Target, a BrnT family toxin from an unclassified Acidiphilium: MIFEWNEAKRERVLTERGIDFLDLAASLFDGRAVITMPSRRGDEERFITIGLIEGRSFALVWVRRDEAIRLITARRARDGEERTYRTVHG

Starting binder, a nanobody numbered sequentially along its chain: EVQLVESGGGLVQPGGSLRLSCAASGRTDNIESMGWYRQAPGKGRELVAGIKVLTGSTGYADSVKGRFTISRDNAKNTLYLQMNSLRPEDTAVYYCAFLRVSISATSGRAYLYWGQGTLVTVSS

Backbone model:
Amino acid sequence: MIFEWNEAKRERVLTERGIDFLDLAASLFDGRAVITMPSRRGDEERFITIGLIEGRSFALVWVRRDEAIRLITARRARDGEERTYRTVHG
Amino acid sequence: EVQLVESGGGLVQPGGSLRLSCAASGRTDNIESMGWYRQAPGKGRELVAGIKVLTGSTGYADSVKGRFTISRDNAKNTLYLQMNSLRPEDTAVYYCAFLRVSISATSGRAYLYWGQGTLVTVSS
Repeated sequence: MIFEWNEAKRERVLTERGIDFLDLAASLFDGRAVITMPSRRGDEERFITIGLIEGRSFALVWVRRDEAIRLITARRARDGEERTYRTVHG
Repeated sequence: EVQLVESGGGLVQPGGSLRLSCAASGRTDNIESMGWYRQAPGKGRELVAGIKVLTGSTGYADSVKGRFTISRDNAKNTLYLQMNSLRPEDTAVYYCAFLRVSISATSGRAYLYWGQGTLVTVSS
């Protein structure tokens, strides 16, 4: 699996939110139970993957690229996203 | 181009110890991080322990802090997980993972490699 990202954005998300979205992506795409939903952003179709890490829910925002997943940002999951996750995976 | 082979899994009694090894071969330059993950039957996979290559900084899941120690050989290419005071809830398939990166001033690219896993069974 191949990831790509903007390095300044990765540093900013880590500093401001305490989330390293490269580490998060490695965890969320490890075969664990997740949900992935489309997220419309102008002409670009983005995806949001929601999963649990030690009982806390996170959201990873990414875009398809040819051979890679481009990581855009990460945050804690919103209440609605967490509810959807729990409906699907209990 | 990175191949990972885990070993050291097995059957052990509660309170016992095991040491897992993960041998890496192939392109092992520019490794950002290495980690151990586990997946118990019927459950999702979880990060157990990780290590950042450049800083040596380690992190552990709360459920294993004080019992498990991640380390690597200074000659590199081998990752270890020392598991002490094992409990039945530690029963899982354990996977190692290496994250190889290429980082420029503006962008990064990473390759995530997984081993096939080694089974640890802790039963009384």

The site centers on the target's N-terminal strand, Ile2 to Asn6, with Met1 before it and helical Glu7 and Arg10 after it. Alongside lie Asp20, Leu22, Asp23, Ala26 and Asp30. The binder's CDR3 follows the strand, pairing backbone to backbone, while CDR1 and CDR2 face the charged patch around target Arg10 and the framework meets target Asp30. All structures and outcomes here are computed, not measured. Each mutant is compared with the parent, the best design so far.

Changing isoleucine 103 to proline in CDR3 does not alter the predicted affinity. The isoleucine lies against target Trp5 and Glu7, whereas proline finds no lasting contact, so that packing seems dispensable. The parent stays.

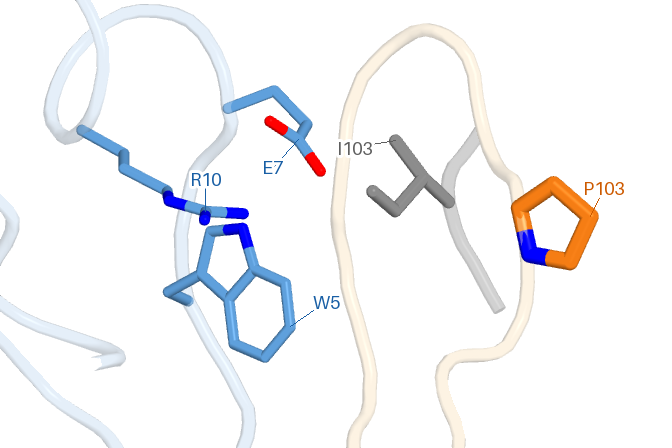
Isoleucine 103 to proline beside target Trp5, Glu7 and Arg10, with the old side chain gray, the new one orange and the target blue. Dashes in these pictures mark polar contacts in a single prediction; some don't hold up in repeat predictions, and the text doesn't count them.

If the binder takes on arginine 109 to valine, engagement will likely be preserved. Valine gives up a salt bridge to target Glu4 and packing on Ile2, and only grazes the strand. Binder Val101 now reaches target Trp5, perhaps compensating. Arginine remains.

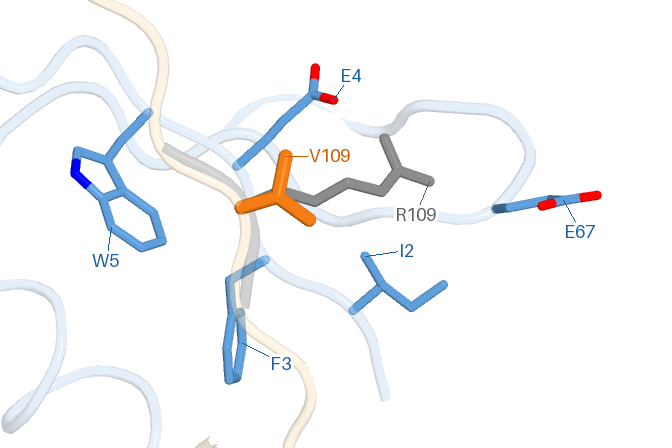
Arginine 109 to valine, with target Ile2, Phe3, Glu4, Trp5 and Glu67.

Engineered into the parent, alanine 110 to valine greatly loosens predicted binding. The alanine hydrogen-bonds through its backbone to target Phe3 and sets its methyl among Phe3, Trp5 and Leu22. The mutant cannot be placed reliably, suggesting that this hollow is too small for a branched side chain. Alanine stays.

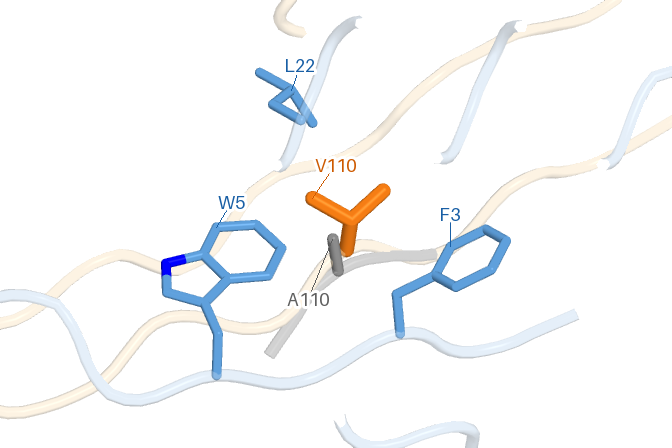
Alanine 110 to valine, with target Phe3, Trp5 and Leu22.

Changing glycine 108 to isoleucine sharply decreases the modelled affinity. Glycine makes a main-chain hydrogen bond to target Trp5, and with isoleucine no convincing complex emerges. The loop may need glycine's flexibility or compactness here, and the parent keeps it.

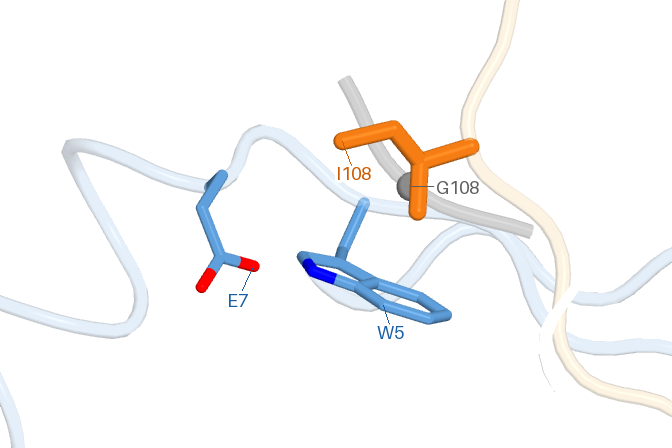
Glycine 108 to isoleucine, with target Trp5 and Glu7.

With lysine 52 to glutamate in CDR2, engagement is expected to hold. Lysine forms salt bridges to target Asp20 and Asp23 but also sits near the like-charged Arg10, so attraction and repulsion may roughly cancel. Glutamate makes no persistent contact, and lysine is retained.

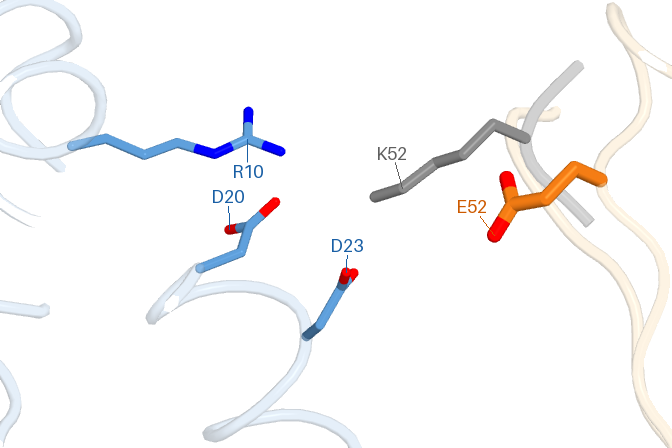
Lysine 52 to glutamate, with target Arg10, Asp20 and Asp23.

Introducing glycine 108 to arginine loosens predicted binding. Arginine keeps the backbone bond to target Trp5, packs on Trp5 and Glu7, and forms a salt bridge with Glu7. However, binder Thr106 and Ile103 both lose hold of Glu7, so the new side chain seems to gain its contacts at its neighbors' expense. It is dropped.

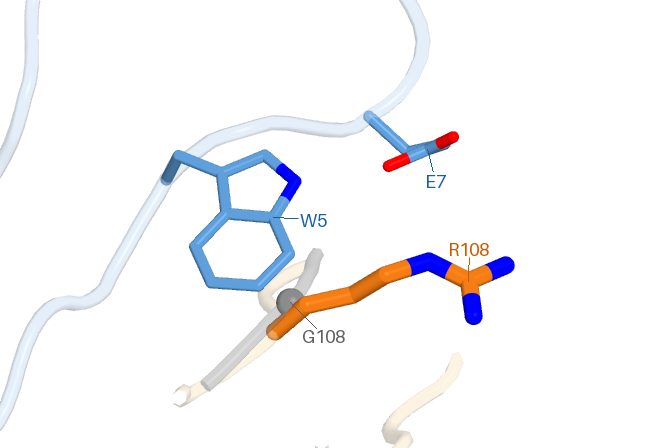
Glycine 108 to arginine, with target Trp5 and Glu7.

In CDR1, glutamate 32 to tyrosine increases the computed affinity. Glutamate pairs with target Arg10, but that puts an acid near Asp20 and Asp23. Tyrosine hydrogen-bonds to these same target residues and rests on Leu22, although binder Lys52 loses its bridge to Asp20. A neutral residue plausibly suits this partly acidic patch better. This mutant becomes the parent.

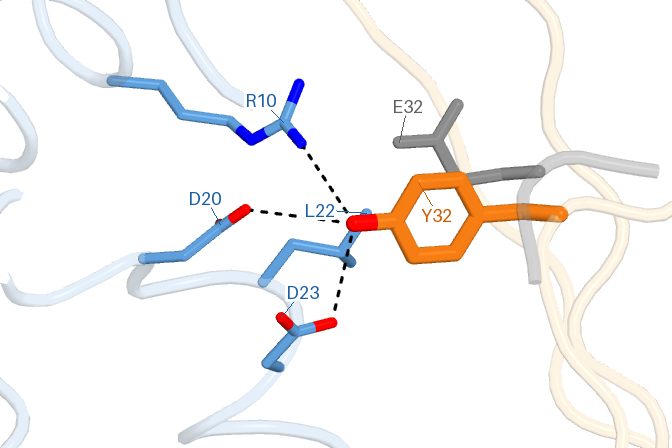
Glutamate 32 to tyrosine, with target Arg10, Asp20, Leu22 and Asp23.

If the binder takes on both methionine 34 to lysine and leucine 112 to tyrosine, engagement will likely be enhanced. Position 34, in CDR1, has no stable target contact either way. In CDR3, Leu112 bonds to the backbone of target Met1 and packs on Phe3, while tyrosine only brushes Met1, Phe3 and Ala26 in this model. Framework Leu47 gains packing and a backbone bond with target Asp30, hinting at a shift in how the binder sits. Neither change can be credited alone, and both carry forward.

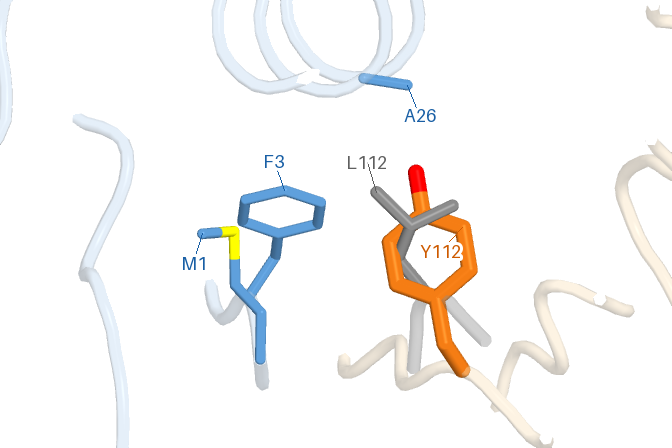
Leucine 112 to tyrosine, with target Met1, Phe3 and Ala26.

Engineered into this parent, tyrosine 111 to tryptophan tightens predicted binding. Tyrosine packs against target Ile2, whereas the larger indole only skims Met1 and Ile2, so the contacts do not explain the gain. Trp111 joins the parent.

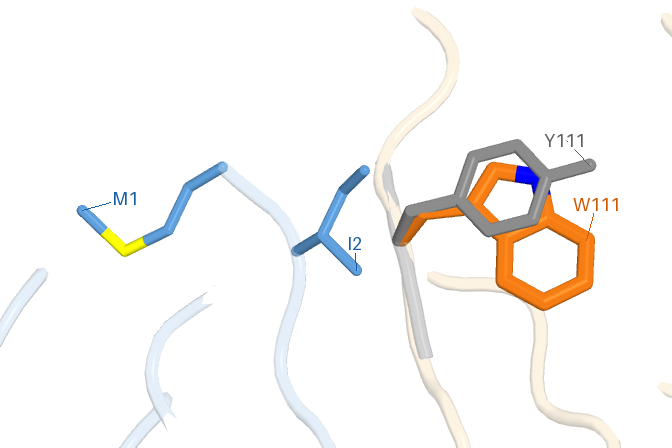
Tyrosine 111 to tryptophan, with target Met1 and Ile2.

Together, threonine 106 to tyrosine and glycine 108 to arginine greatly decrease the modelled affinity. Arginine again bridges to target Glu7, but Tyr106 lacks threonine's backbone bond to that residue, and binder Leu47 leaves target Asp30. Arginine was already unfavorable alone, so tyrosine's share is uncertain. Neither is kept.

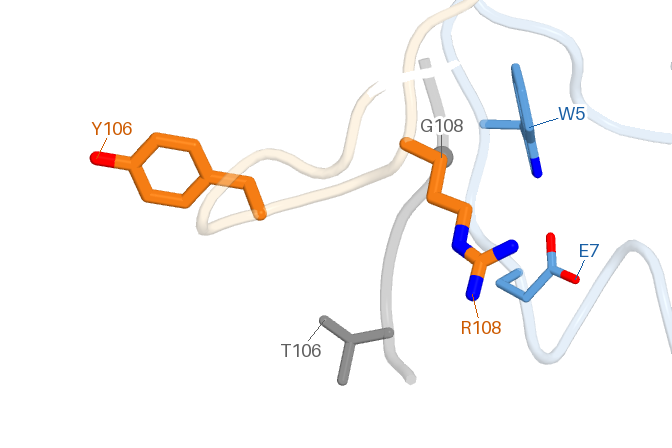
Glycine 108 to arginine and threonine 106 to tyrosine, with target Trp5 and Glu7.

With glycine 108 to asparagine plus tyrosine 112 to phenylalanine, engagement will likely be badly impaired. Asparagine adds packing and a side-chain hydrogen bond at target Trp5, while Phe112 rests on target Ala26 instead of Phe3. Binder Thr106 and Leu47 lose their bonds to target Glu7 and Asp30. Earlier mutants make position 108 the likelier cause, though this pair cannot settle it. The parent stands.

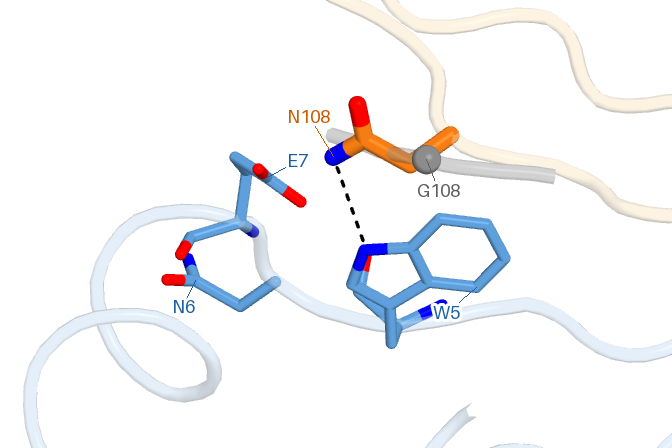
Glycine 108 to asparagine, with target Trp5, Asn6 and Glu7.

Combining glycine 108 to valine with tyrosine 112 to leucine greatly loosens predicted binding. There is no dependable model in which to look for the contacts with target Trp5 and Phe3. Leucine served at 112 in earlier parents, so suspicion falls on valine, which like isoleucine branches close to the backbone. Both are discarded.

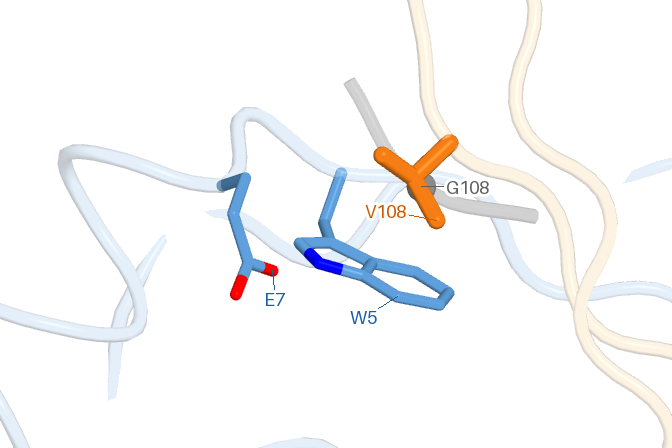
Glycine 108 to valine, with target Trp5 and Glu7.

Changing tyrosine 32 to valine leaves the computed affinity about the same. Valine loses the hydrogen bonds to target Asp20 and Asp23 and the packing on Leu22, which binder Ala110 now touches again. This suggests that tyrosine's earlier benefit owed more to removing glutamate than to its own contacts. Tyrosine stays.

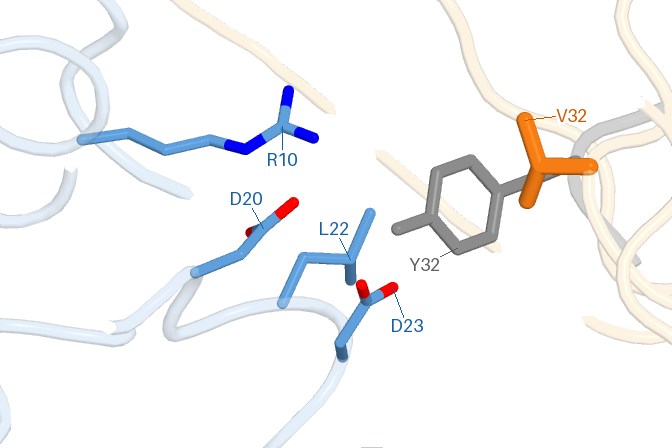
Tyrosine 32 to valine, with target Arg10, Asp20, Leu22 and Asp23.

If CDR3 takes on valine 101 to isoleucine, engagement will likely be preserved. Valine only grazes target Trp5 and Leu22. The longer isoleucine packs on Trp5, but binder Ile103 comes off that ring, apparently an even trade. The parent keeps valine.

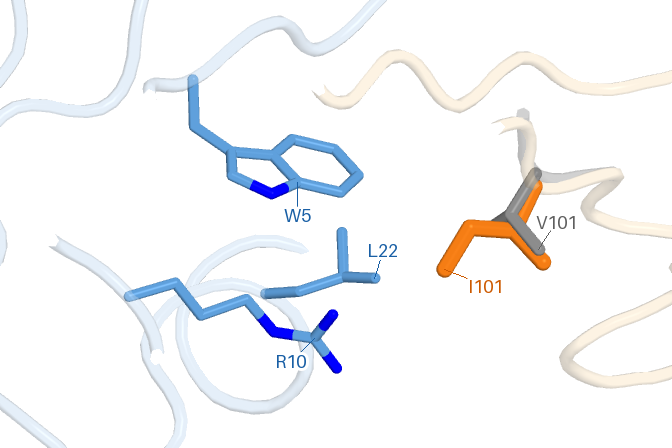
Valine 101 to isoleucine, with target Trp5, Arg10 and Leu22.

Engineered into the parent, glycine 108 to methionine markedly loosens predicted binding. Methionine retains the backbone bond to target Trp5 and lies across Trp5 and Glu7, yet binder Ile103 loses Trp5 and Leu47 loses target Asp30. Even an unbranched, neutral side chain seems to unsettle the fit, so glycine remains.

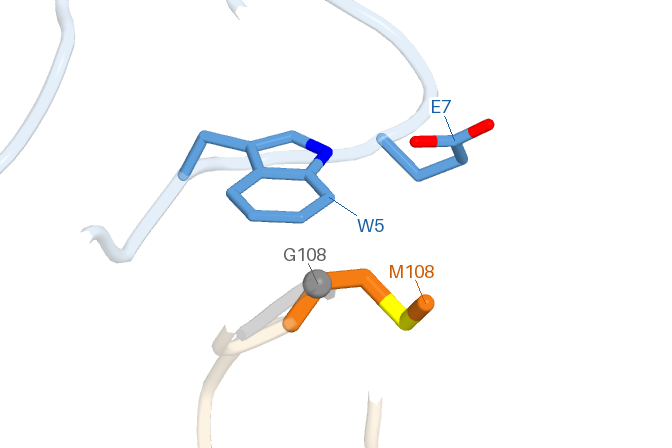
Glycine 108 to methionine, with target Trp5 and Glu7.

Changing serine 107 to alanine does not appreciably alter the modelled affinity. Both residues make only glancing contact with target Trp5 and Glu7, so the hydroxyl probably contributes little. The parent is unchanged.

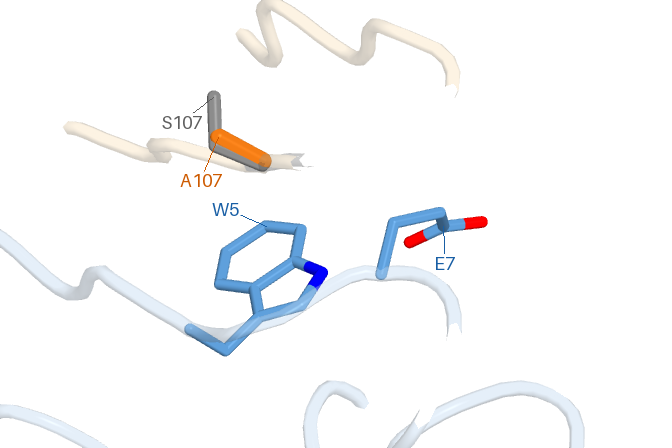
Serine 107 to alanine, with target Trp5 and Glu7.

With tyrosine 112 to aspartate, engagement is expected to be impaired. In the parent as now modelled, tyrosine packs on target Phe3. Aspartate instead hydrogen-bonds to and packs on target Met1, and binder Arg45 replaces Leu47 against target Asp30. A small carboxylate is probably a poor substitute for a ring beside this hydrophobic surface. Tyrosine is retained.

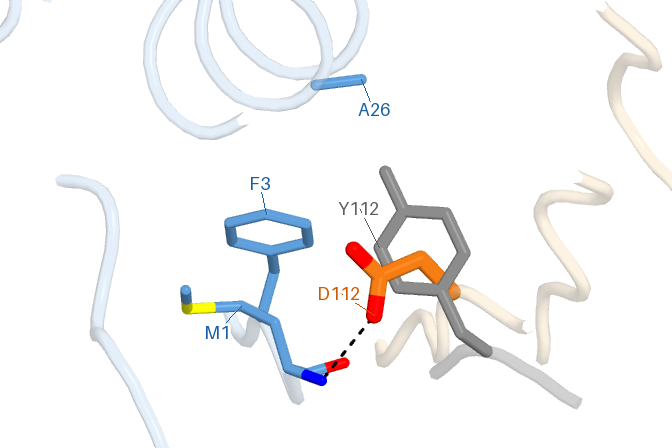
Tyrosine 112 to aspartate, with target Met1, Phe3 and Ala26.

Introducing isoleucine 103 to proline with alanine 110 to proline greatly loosens predicted binding, and no reliable complex is found. Proline at 103 was tolerated in an earlier parent, which points toward 110. There, proline lacks the amide hydrogen for pairing with the backbone of target Phe3 and, like valine, is bulkier than alanine. Neither change is adopted.

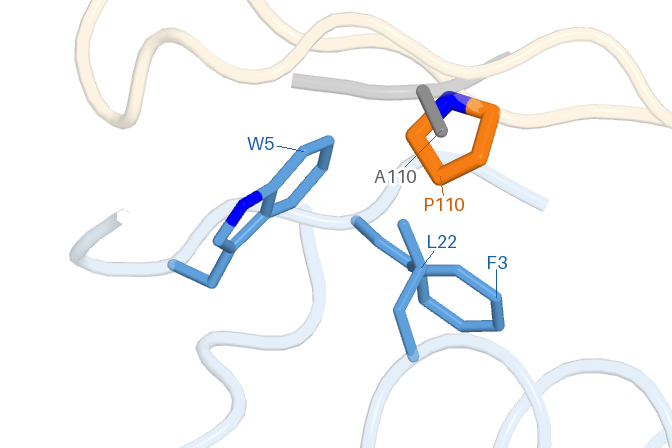
Alanine 110 to proline, with target Phe3, Trp5 and Leu22.

The best design carries Tyr32, Lys34, Trp111 and Tyr112. It is predicted to bind far better than the start, through a confidently modelled interface.

Final sequence: EVQLVESGGGLVQPGGSLRLSCAASGRTDNIYSKGWYRQAPGKGRELVAGIKVLTGSTGYADSVKGRFTISRDNAKNTLYLQMNSLRPEDTAVYYCAFLRVSISATSGRAWYYWGQGTLVTVSS

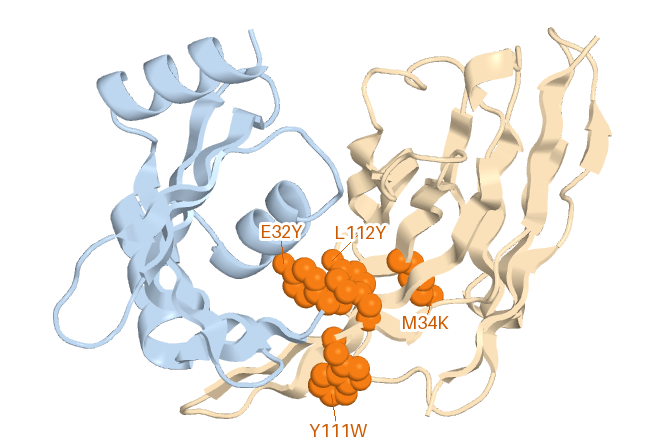
The final complex, target pale blue and binder pale orange, with side chains that differ from the start as orange spheres.

For this target, the predictions favor a CDR3 that lies close along the N-terminal strand, with binder Thr106, Gly108 and Ala110 bonding to the backbones of target Glu7, Trp5 and Phe3. They call for glycine at 108, where every replacement fares worse even when it adds contacts, and for alanine's small methyl at 110, rather than valine or proline.

Around that core, the models prefer a neutral residue to glutamate at binder position 32, near target Asp20 and Asp23, and tryptophan to tyrosine at 111. At 112 they favor a large side chain such as tyrosine beside target Phe3, and disfavor aspartate. Framework Tyr37 and Leu47 complete the interface at target Asp30. Binder positions 52, 101, 103, 107 and 109 tolerate the changes tried, so the predictions put less weight on salt bridges and extra packing than on leaving the backbone pairing uncrowded.